# Antibody contacts with a cyanobacterial anti-sigma factor antagonist

A binder at this site must cover exposed hydrophobic side chains on helices while accommodating the charged and polar groups around them, which are costly to strip of water. The target is an anti-sigma factor antagonist from Cyanophyceae, possibly a single domain of it, and the binder is an antibody Fv.

Target sequence: MMQTMTAPRATVIRPNGHFNAANAADFQQYLTAEVTQATHDCVVVNLEQVESMDSAGLMVLVHGLRVAQSLGKSFHLCSVAPSIRIIFELTQLDSVFEILDTPIEVTAA

Starting Fv: VH: EVQLQQSGAELVRPGALVKLSCKASGFNVKFQYMHWVKQRPEQGLEWIGRIQLFLESLIYDPKFQGKASITADTSSNTAYLQLSSLTSEDTAVYYCARIIAKNSKKGMDYWGQGTSVTVSS VL: DIQMTQSPASLSVSVGETVTITCRASENINNYLAWYQQKQGKSPQLLVYAASNLADGVPSRFSGSGSGTQYSLKINSLQSEDFGNYYCQHGSHYTPLTFGGGTKLEIK

Structure prediction before any mutation:
């Protein structure tokens, strides 16, 4: 059941696959471009389709957050699997990222 | 066990510079959003700005740009607020506060005790 | 900048009464709204985050509500320790963060 609240204006990014050292540079370039080009002040990265993530992948998300903050945009994560959430907790990055309890679905313009 | 311990009261002359400290215990200042808030006597709260060391992210309210300088040091686990070119308008209590970005709906859940700055000629 | 308009500026009420304080944001803040209590001579303390969630240790007589641009803090069965100042603040990532002008709650 979706919550009935005023939906924020958000750009939703849906990466997929495995995020690791082998593809971190490509993922970083992609995420940076999407955050920079986002038409809204709020960016949501939906991790539902991410199968695994290592420390290199995590640092790509950190880079995306830094870019968003430098542009005055908010940066959120949603649909973070329990196994990946543990990684955020162990690195203390769960205090750095805003992880939403409910996914936000917004069709890209 | 989370605590923010601020430096002692300051009595300073107009035009001077002061640097206030906020020592954290119970958490690592590197991974937290550390905020500074001003409260003039018998008045409300004004947000000055915040720093996130890990992200190298520093933001000020435009009203305090040129007046305030926020820094932090991981080795001492301390955040700092420097105020320059002091005037009577700067007489206030200054608070440091922590906010955890997790669920970003959280407010400033821990506050320091405040540091009184009095600017008098 | 998001402006936070808080009312009333002061209230004089008796122990046992119910009090409502309101806060209006100049634009939609999507429930990124916090309430603080500040007793005289003390630092502020968080009461409510995300518009309606009570912070740890806050008595259940406090409740927050609202959405969009309009929010309220309600105190049921006011106790003597509840007198002091109350502030709302948008607690979003949007900067600058701003506080409401405050509400002074006094014993009648």
């Amino acid at each position: 059941m979706m919550q009935t609240m005023t939906a924020p204006r958000a750009t939703v990014i849906r990466p997929n696959g495995h995020f690791n050292a082998a593809n971190a540079a490509d993922f970083q370039q992609y995420l940076t471009a999407e955050v920079t080009q986002a038409t809204h002040d709020c960016v949501v990265v939906n991790l539902e389709q991410v199968e695994s993530m290592d420390s290199a992948g995590l640092m790509v998300l950190v880079h995306g957050l830094r870019v968003a903050q430098s542009l005055g945009k908010s940066f959120h994560l949603c649909s973070v699997a329990p196994s990946i959430r543990i990684i955020f907790e162990l690195t203390q990055l769960d205090s750095v990222f805003e992880i939403l309890d409910t996914p936000i679905e917004v069709t890209a313009a | 066990e989370v605590q923010l311990q601020q430096s002692g009261a300051e009595l300073v002359r107009p035009g001077a510079l002061v640097k206030l400290s906020c020592k954290a215990s119970g958490f690592n200042v590197k991974f937290q959003y550390m905020h500074w808030v001003k409260q003039r006597p018998e008045q409300g709260l004004e947000w000055i700005g915040r720093i996130q060391l890990f992200l190298e992210s520093l933001i000020y309210d435009p009203k305090f740009q040129g007046k305030a300088s926020i820094t932090a040091d991981t080795s001492s686990n301390t955040a700092y607020l420097q105020l320059s070119s002091l005037t009577s308008e700067d007489t206030a209590v200054y608070y440091c506060a922590r906010i955890i970005a997790k669920n970003s709906k959280k407010g400033m859940d821990y506050w320091g005790q405040g540091t009184s700055v009095t600017v008098s000629s | 900048d998001i402006q936070m308009t808080q009312s009333p500026a002061s209230l004089s009420v008796s122990v046992g009464e119910t009090v409502t304080i309101t806060c209006r944001a100049s634009e939609n803040i999507n429930n990124y709204l916090a309430w603080y209590q500040q007793k005289q001579g003390k630092s502020p303390q968080l009461l409510v985050y995300a518009a309606s969630n009570l912070a740890d240790g806050v008595p259940s007589r406090f409740s927050g509500s609202g959405s969009g641009t309009q929010y309220s803090l309600k105190i049921n069965s006011l106790q003597s320790e509840d007198f002091g100042n109350y502030y709302c603040q948008h607690g979003s990532h949007y900067t600058p963060l701003t506080f409401g002008g405050g509400t002074k709650l006094e014993i009648k």

All structures and binding outcomes here come from prediction, not experiment. Numbering is sequential along each chain. Antibody residues are marked heavy or light, and unmarked residues belong to the target. Each mutant is made from and compared with the parent sequence, the best design up to that point.

## Heavy CDR1 and CDR3 along the Q92–E98 stretch

The first change is heavy F31L, replacing a ring that rests on Q92 and V96. For binding to the target, it is predicted to be harmful. Leucine keeps Q92 and makes a backbone hydrogen bond to S95 but loses V96, perhaps because it covers less surface than the ring.

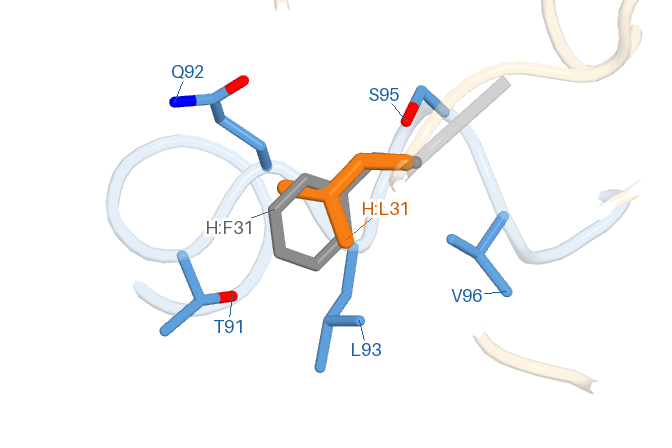
Heavy F31L near Q92, S95 and V96, with the old side chain gray, the new one orange and target residues blue. These views use one predicted model apiece and draw its polar contacts as dashes; the discussion ignores those that don't recur across predictions.

Heavy I100D and heavy K105P alter an isoleucine lying against S95 and a lysine with no stable contact. It would seem that the pair leaves predicted affinity higher, and this mutant becomes the parent sequence. The aspartate adds a hydrogen bond to S95, while the proline only grazes E98 and may act by stiffening the loop. Light Y94 also settles against K73 and S74. This comparison cannot apportion the credit.

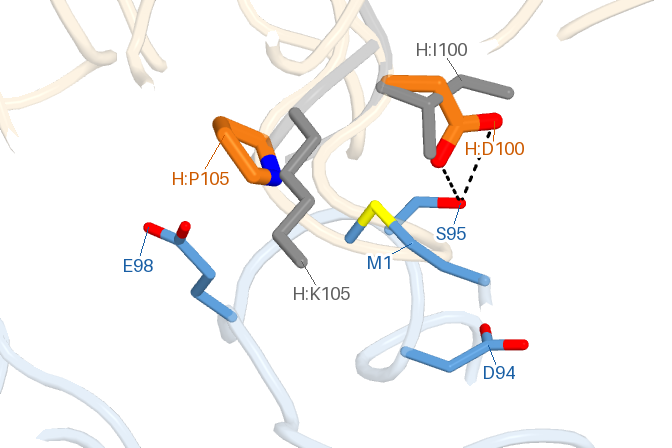
Heavy I100D and heavy K105P near D94, S95 and E98.

Heavy F31G removes the ring, which now contacts Q92, L93 and V96. The mutant behaves in the model as a compromised binder. Glycine hardly reaches the target, the pose shifts, and hydrogen bonds to D94, S95 and E98 are lost elsewhere. The ring probably helps seat the neighbouring loops.

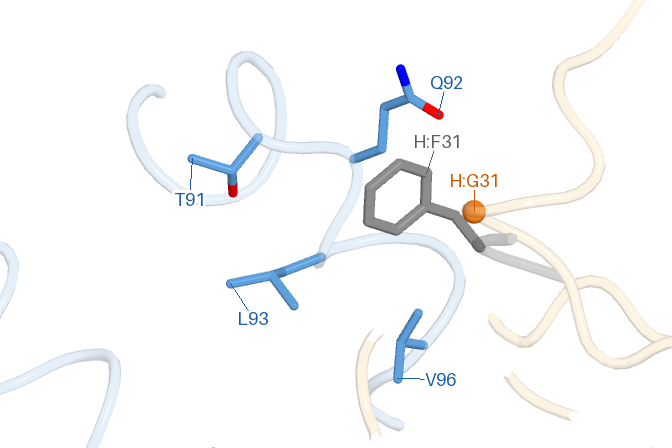
Heavy F31G beside Q92, L93 and V96.

## The surface around Q69 and light CDR3

One mutant combines heavy Y33N, heavy R50L, heavy D100K and light Y94F. In the parent sequence, heavy Y33 hydrogen-bonds to Q69 and the V96 backbone, heavy R50 to Q69, heavy D100 to S95, and light Y94 to E98 and the F75 backbone. For binding, the combination is predicted to be severely harmful. No reliable complex emerges. Disturbing so many polar groups at once may be the cause, but no single change can be blamed.

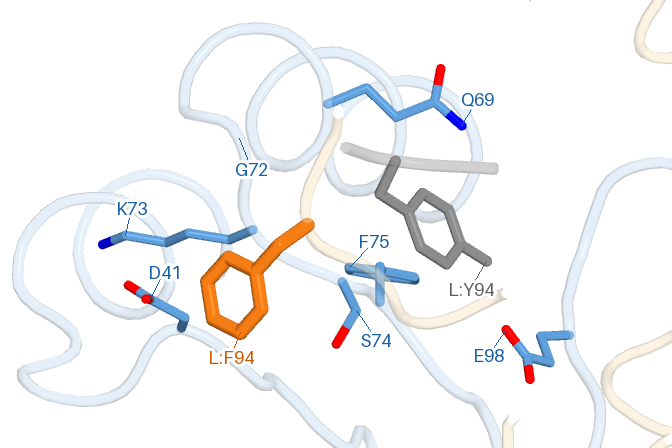
Light Y94F near Q69, S74, F75 and E98, with the mutant laid onto the parent pose.

Light H93A trims a histidine that only brushes Q69 and E98. This appears to leave predicted affinity where it was, and the histidine stays. Alanine makes no lasting contact, suggesting that the imidazole contributes little.

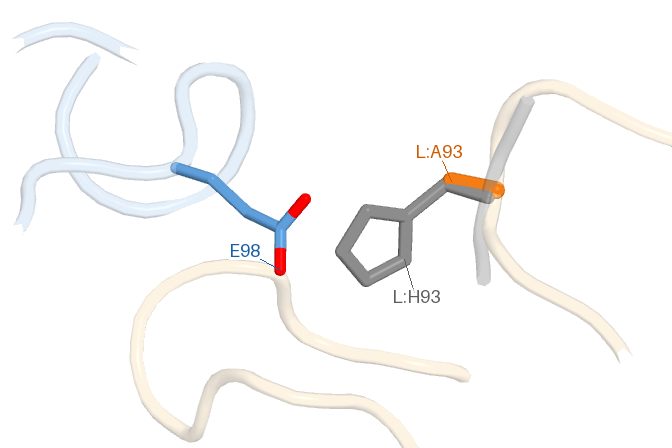
Light H93A near E98.

## The heavy loops near D94 and E98

Heavy F31Y, heavy R50S, heavy K102L and light N31T are made together. Heavy F31 lies on Q92, L93 and V96, heavy R50 bonds to Q69, heavy K102 pairs with D94 through both charge and backbone, and light N31 has no stable contact. The mutant is modelled as a badly compromised binder. Its placement is uncertain. Loss of the D94 salt bridge is a plausible cause, although that change is not isolated.

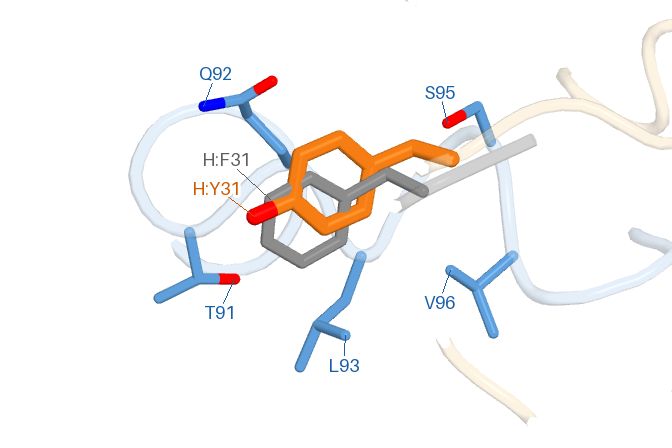
Heavy F31Y near Q92, L93, S95 and V96.

Heavy P105K restores lysine in place of the proline that skims E98. For binding, the reversion is predicted to be very harmful. Lysine also just grazes E98, but the pose moves, and heavy Y33 loses its hydrogen bond to the V96 backbone. Proline therefore seems to matter through loop shape, at least alongside heavy D100.

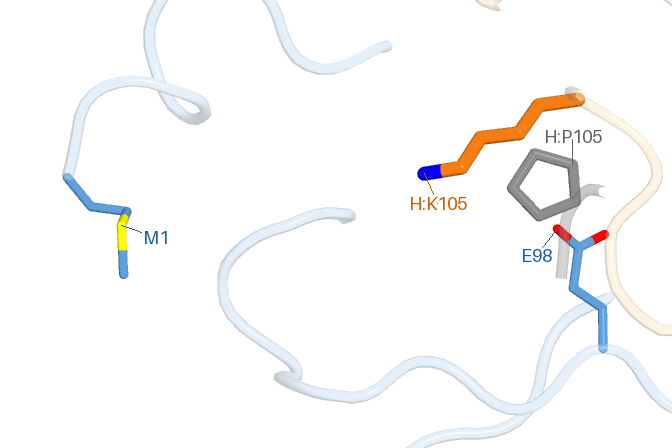
Heavy P105K beside M1 and E98.

## Aromatic side chains facing Q92 and S74

Heavy F31Y alone adds a hydroxyl to the ring covering Q92, L93 and V96. Predicted affinity seems to stay where it was, and the change is not kept. Tyrosine preserves those contacts, though heavy S104 loses its hydrogen bond to E98. Either ring apparently fits, so this change alone does not explain the earlier combined mutant.

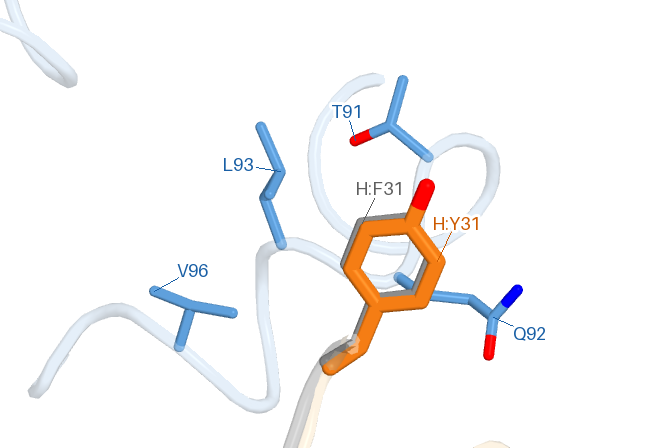
Heavy F31Y beside T91, Q92, L93 and V96.

Light Y94F alone removes the hydroxyl from a tyrosine that touches Q69, K73 and S74 and hydrogen-bonds to E98 and the F75 backbone. The mutant is computed to be equivalent to the parent sequence, which is retained. Phenylalanine keeps only the S74 contact. The hydrogen bonds may barely repay the cost of displacing water.

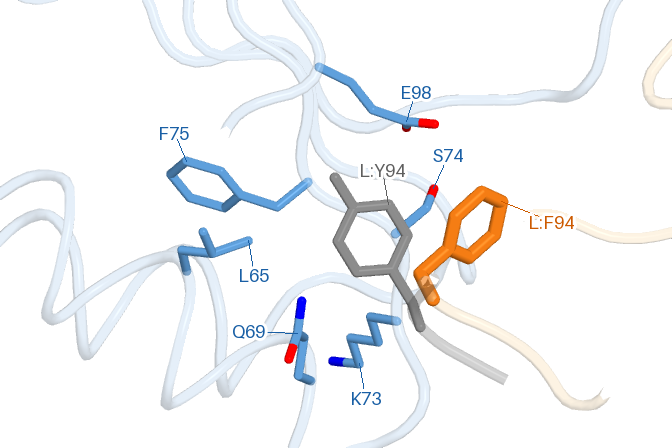
Light Y94F near Q69, K73, S74, F75 and E98.

## Heavy CDR2 and the V62–Q69 helix

Heavy L55A shortens a leucine nestled among L65, R66 and V96. For binding, it is predicted to be strongly harmful. The backbone hydrogen bond to R66 survives, but the side-chain packing disappears. New contacts elsewhere, with F97 and D41, apparently cannot replace this hydrophobic anchor.

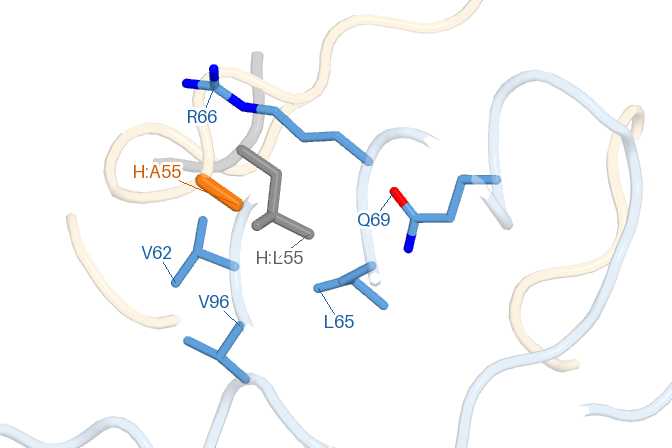
Heavy L55A among L65, R66 and V96.

Heavy F54P and heavy S104D replace a ring lying on V62 and L93 and a serine hydrogen-bonded to E98. It would seem that they leave predicted affinity far lower. The model finds no dependable arrangement. Proline could distort CDR2 and aspartate could repel E98, but the effects cannot be separated.

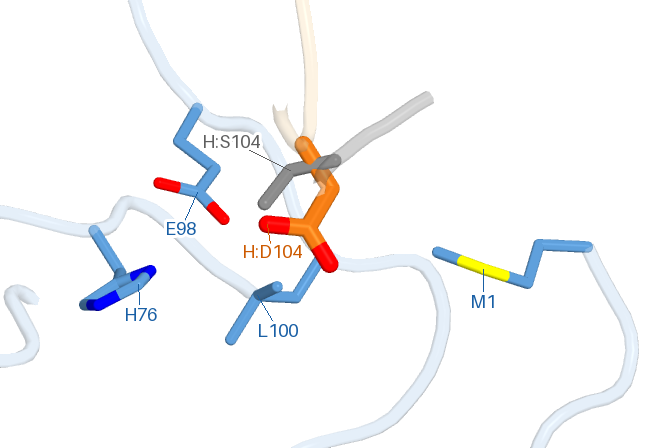
Heavy S104D near H76 and E98, with the mutant laid onto the parent pose.

Heavy R50L alone replaces the arginine hydrogen-bonded to Q69. The mutant behaves in the model much like the parent sequence and is not adopted. Leucine makes no stable contact, and heavy S104 leaves E98 while heavy K106 forms a salt bridge with it. The arginine's bond appears dispensable. With light Y94F also tolerated, suspicion in their shared mutant falls on heavy Y33N, heavy D100K or the combination itself.

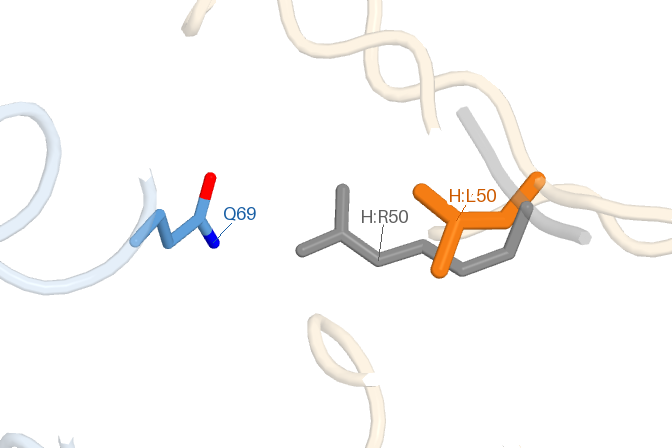
Heavy R50L beside Q69.

## The L93 patch and the charged rim

Heavy F31E and heavy N103S exchange the ring on Q92, L93 and V96 and an asparagine with no lasting contact. For binding, the pair is predicted to be highly damaging. No trustworthy pose is obtained. A carboxylate would suit this largely nonpolar patch poorly, consistent with the other changes at heavy 31, although the serine may contribute.

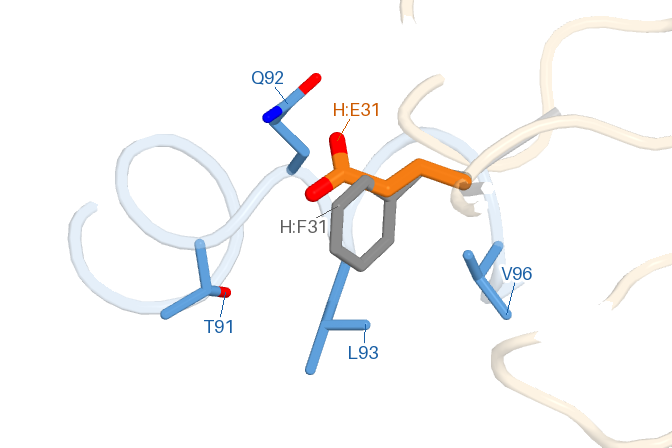
Heavy F31E near Q92, L93 and V96, with the mutant laid onto the parent pose.

Heavy F54I, heavy K106R, light N31D and light H93A are introduced together. Heavy F54 rests on V62 and L93, light H93 brushes Q69 and E98, and the other two lack stable contacts. The set seems to leave predicted affinity higher and becomes the parent sequence. Heavy R106 forms a salt bridge with E98 and a hydrogen bond to H76. Heavy I54 and light A93 touch only lightly, light D31 stays clear, and heavy F31 loses L93 and V96. The arginine is an attractive explanation, but it is not tested alone.

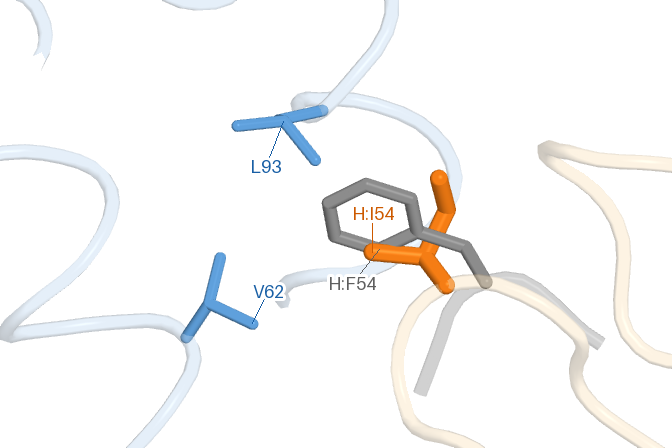
Heavy F54I beside V62 and L93.

Light Y94K replaces the tyrosine, which now contacts L65, Q69 and S74 and hydrogen-bonds to the F75 backbone. The mutant behaves in the model as an improved binder and is carried forward. Lysine forms a salt bridge with D41 and lies against G72, as does light A93. The gain probably comes from reaching an acidic partner that neither tyrosine nor phenylalanine can pair with by charge.

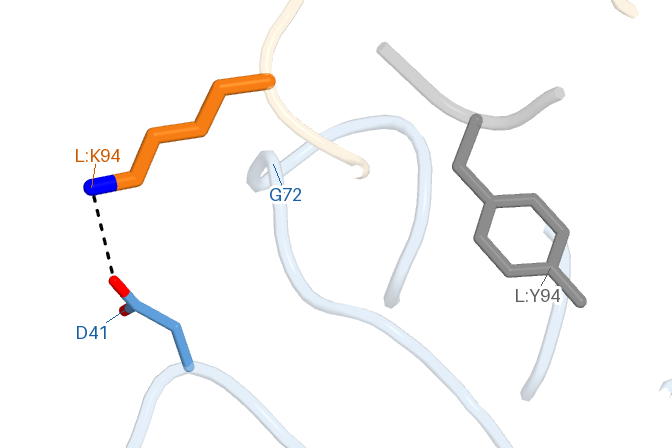
Light Y94K near D41 and G72, with the parent binder laid onto the new pose.

## What the site favors

The best design carries heavy F54I, I100D, K105P and K106R with light N31D, H93A and Y94K. It is predicted to bind far better than the starting Fv, with a confidently modelled interface.

Final Fv: VH: EVQLQQSGAELVRPGALVKLSCKASGFNVKFQYMHWVKQRPEQGLEWIGRIQLILESLIYDPKFQGKASITADTSSNTAYLQLSSLTSEDTAVYYCARIDAKNSPRGMDYWGQGTSVTVSS VL: DIQMTQSPASLSVSVGETVTITCRASENINDYLAWYQQKQGKSPQLLVYAASNLADGVPSRFSGSGSGTQYSLKINSLQSEDFGNYYCQHGSAKTPLTFGGGTKLEIK

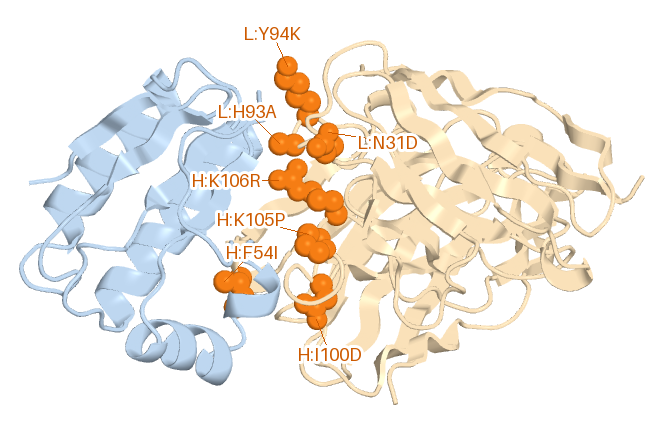
The final complex, with the target pale blue, the binder pale orange and side chains that differ from the start as orange spheres.

The predictions favor a hydrophobic centre, with leucine at heavy 55 against L65 and V96 and an aromatic ring at heavy 31 beside Q92. Heavy Y33 bonds to Q69 and the V96 backbone and heavy D100 to S95, though neither is tested alone. Proline at heavy 105 appears to hold CDR3 in a useful shape.

Around this centre, the models favor basic side chains facing the target's acids: light K94 at D41 and, with less direct evidence, heavy K102 at D94 and heavy R106 at E98. The hydrogen bonds of heavy R50 and light Y94 appear expendable, as does the light H93 side chain.

The predictions argue against shrinking heavy 55, removing the ring at heavy 31 or returning heavy 105 to lysine. Acidic side chains facing the L93 patch or E98 also look unfavorable, although that evidence comes only from combined changes.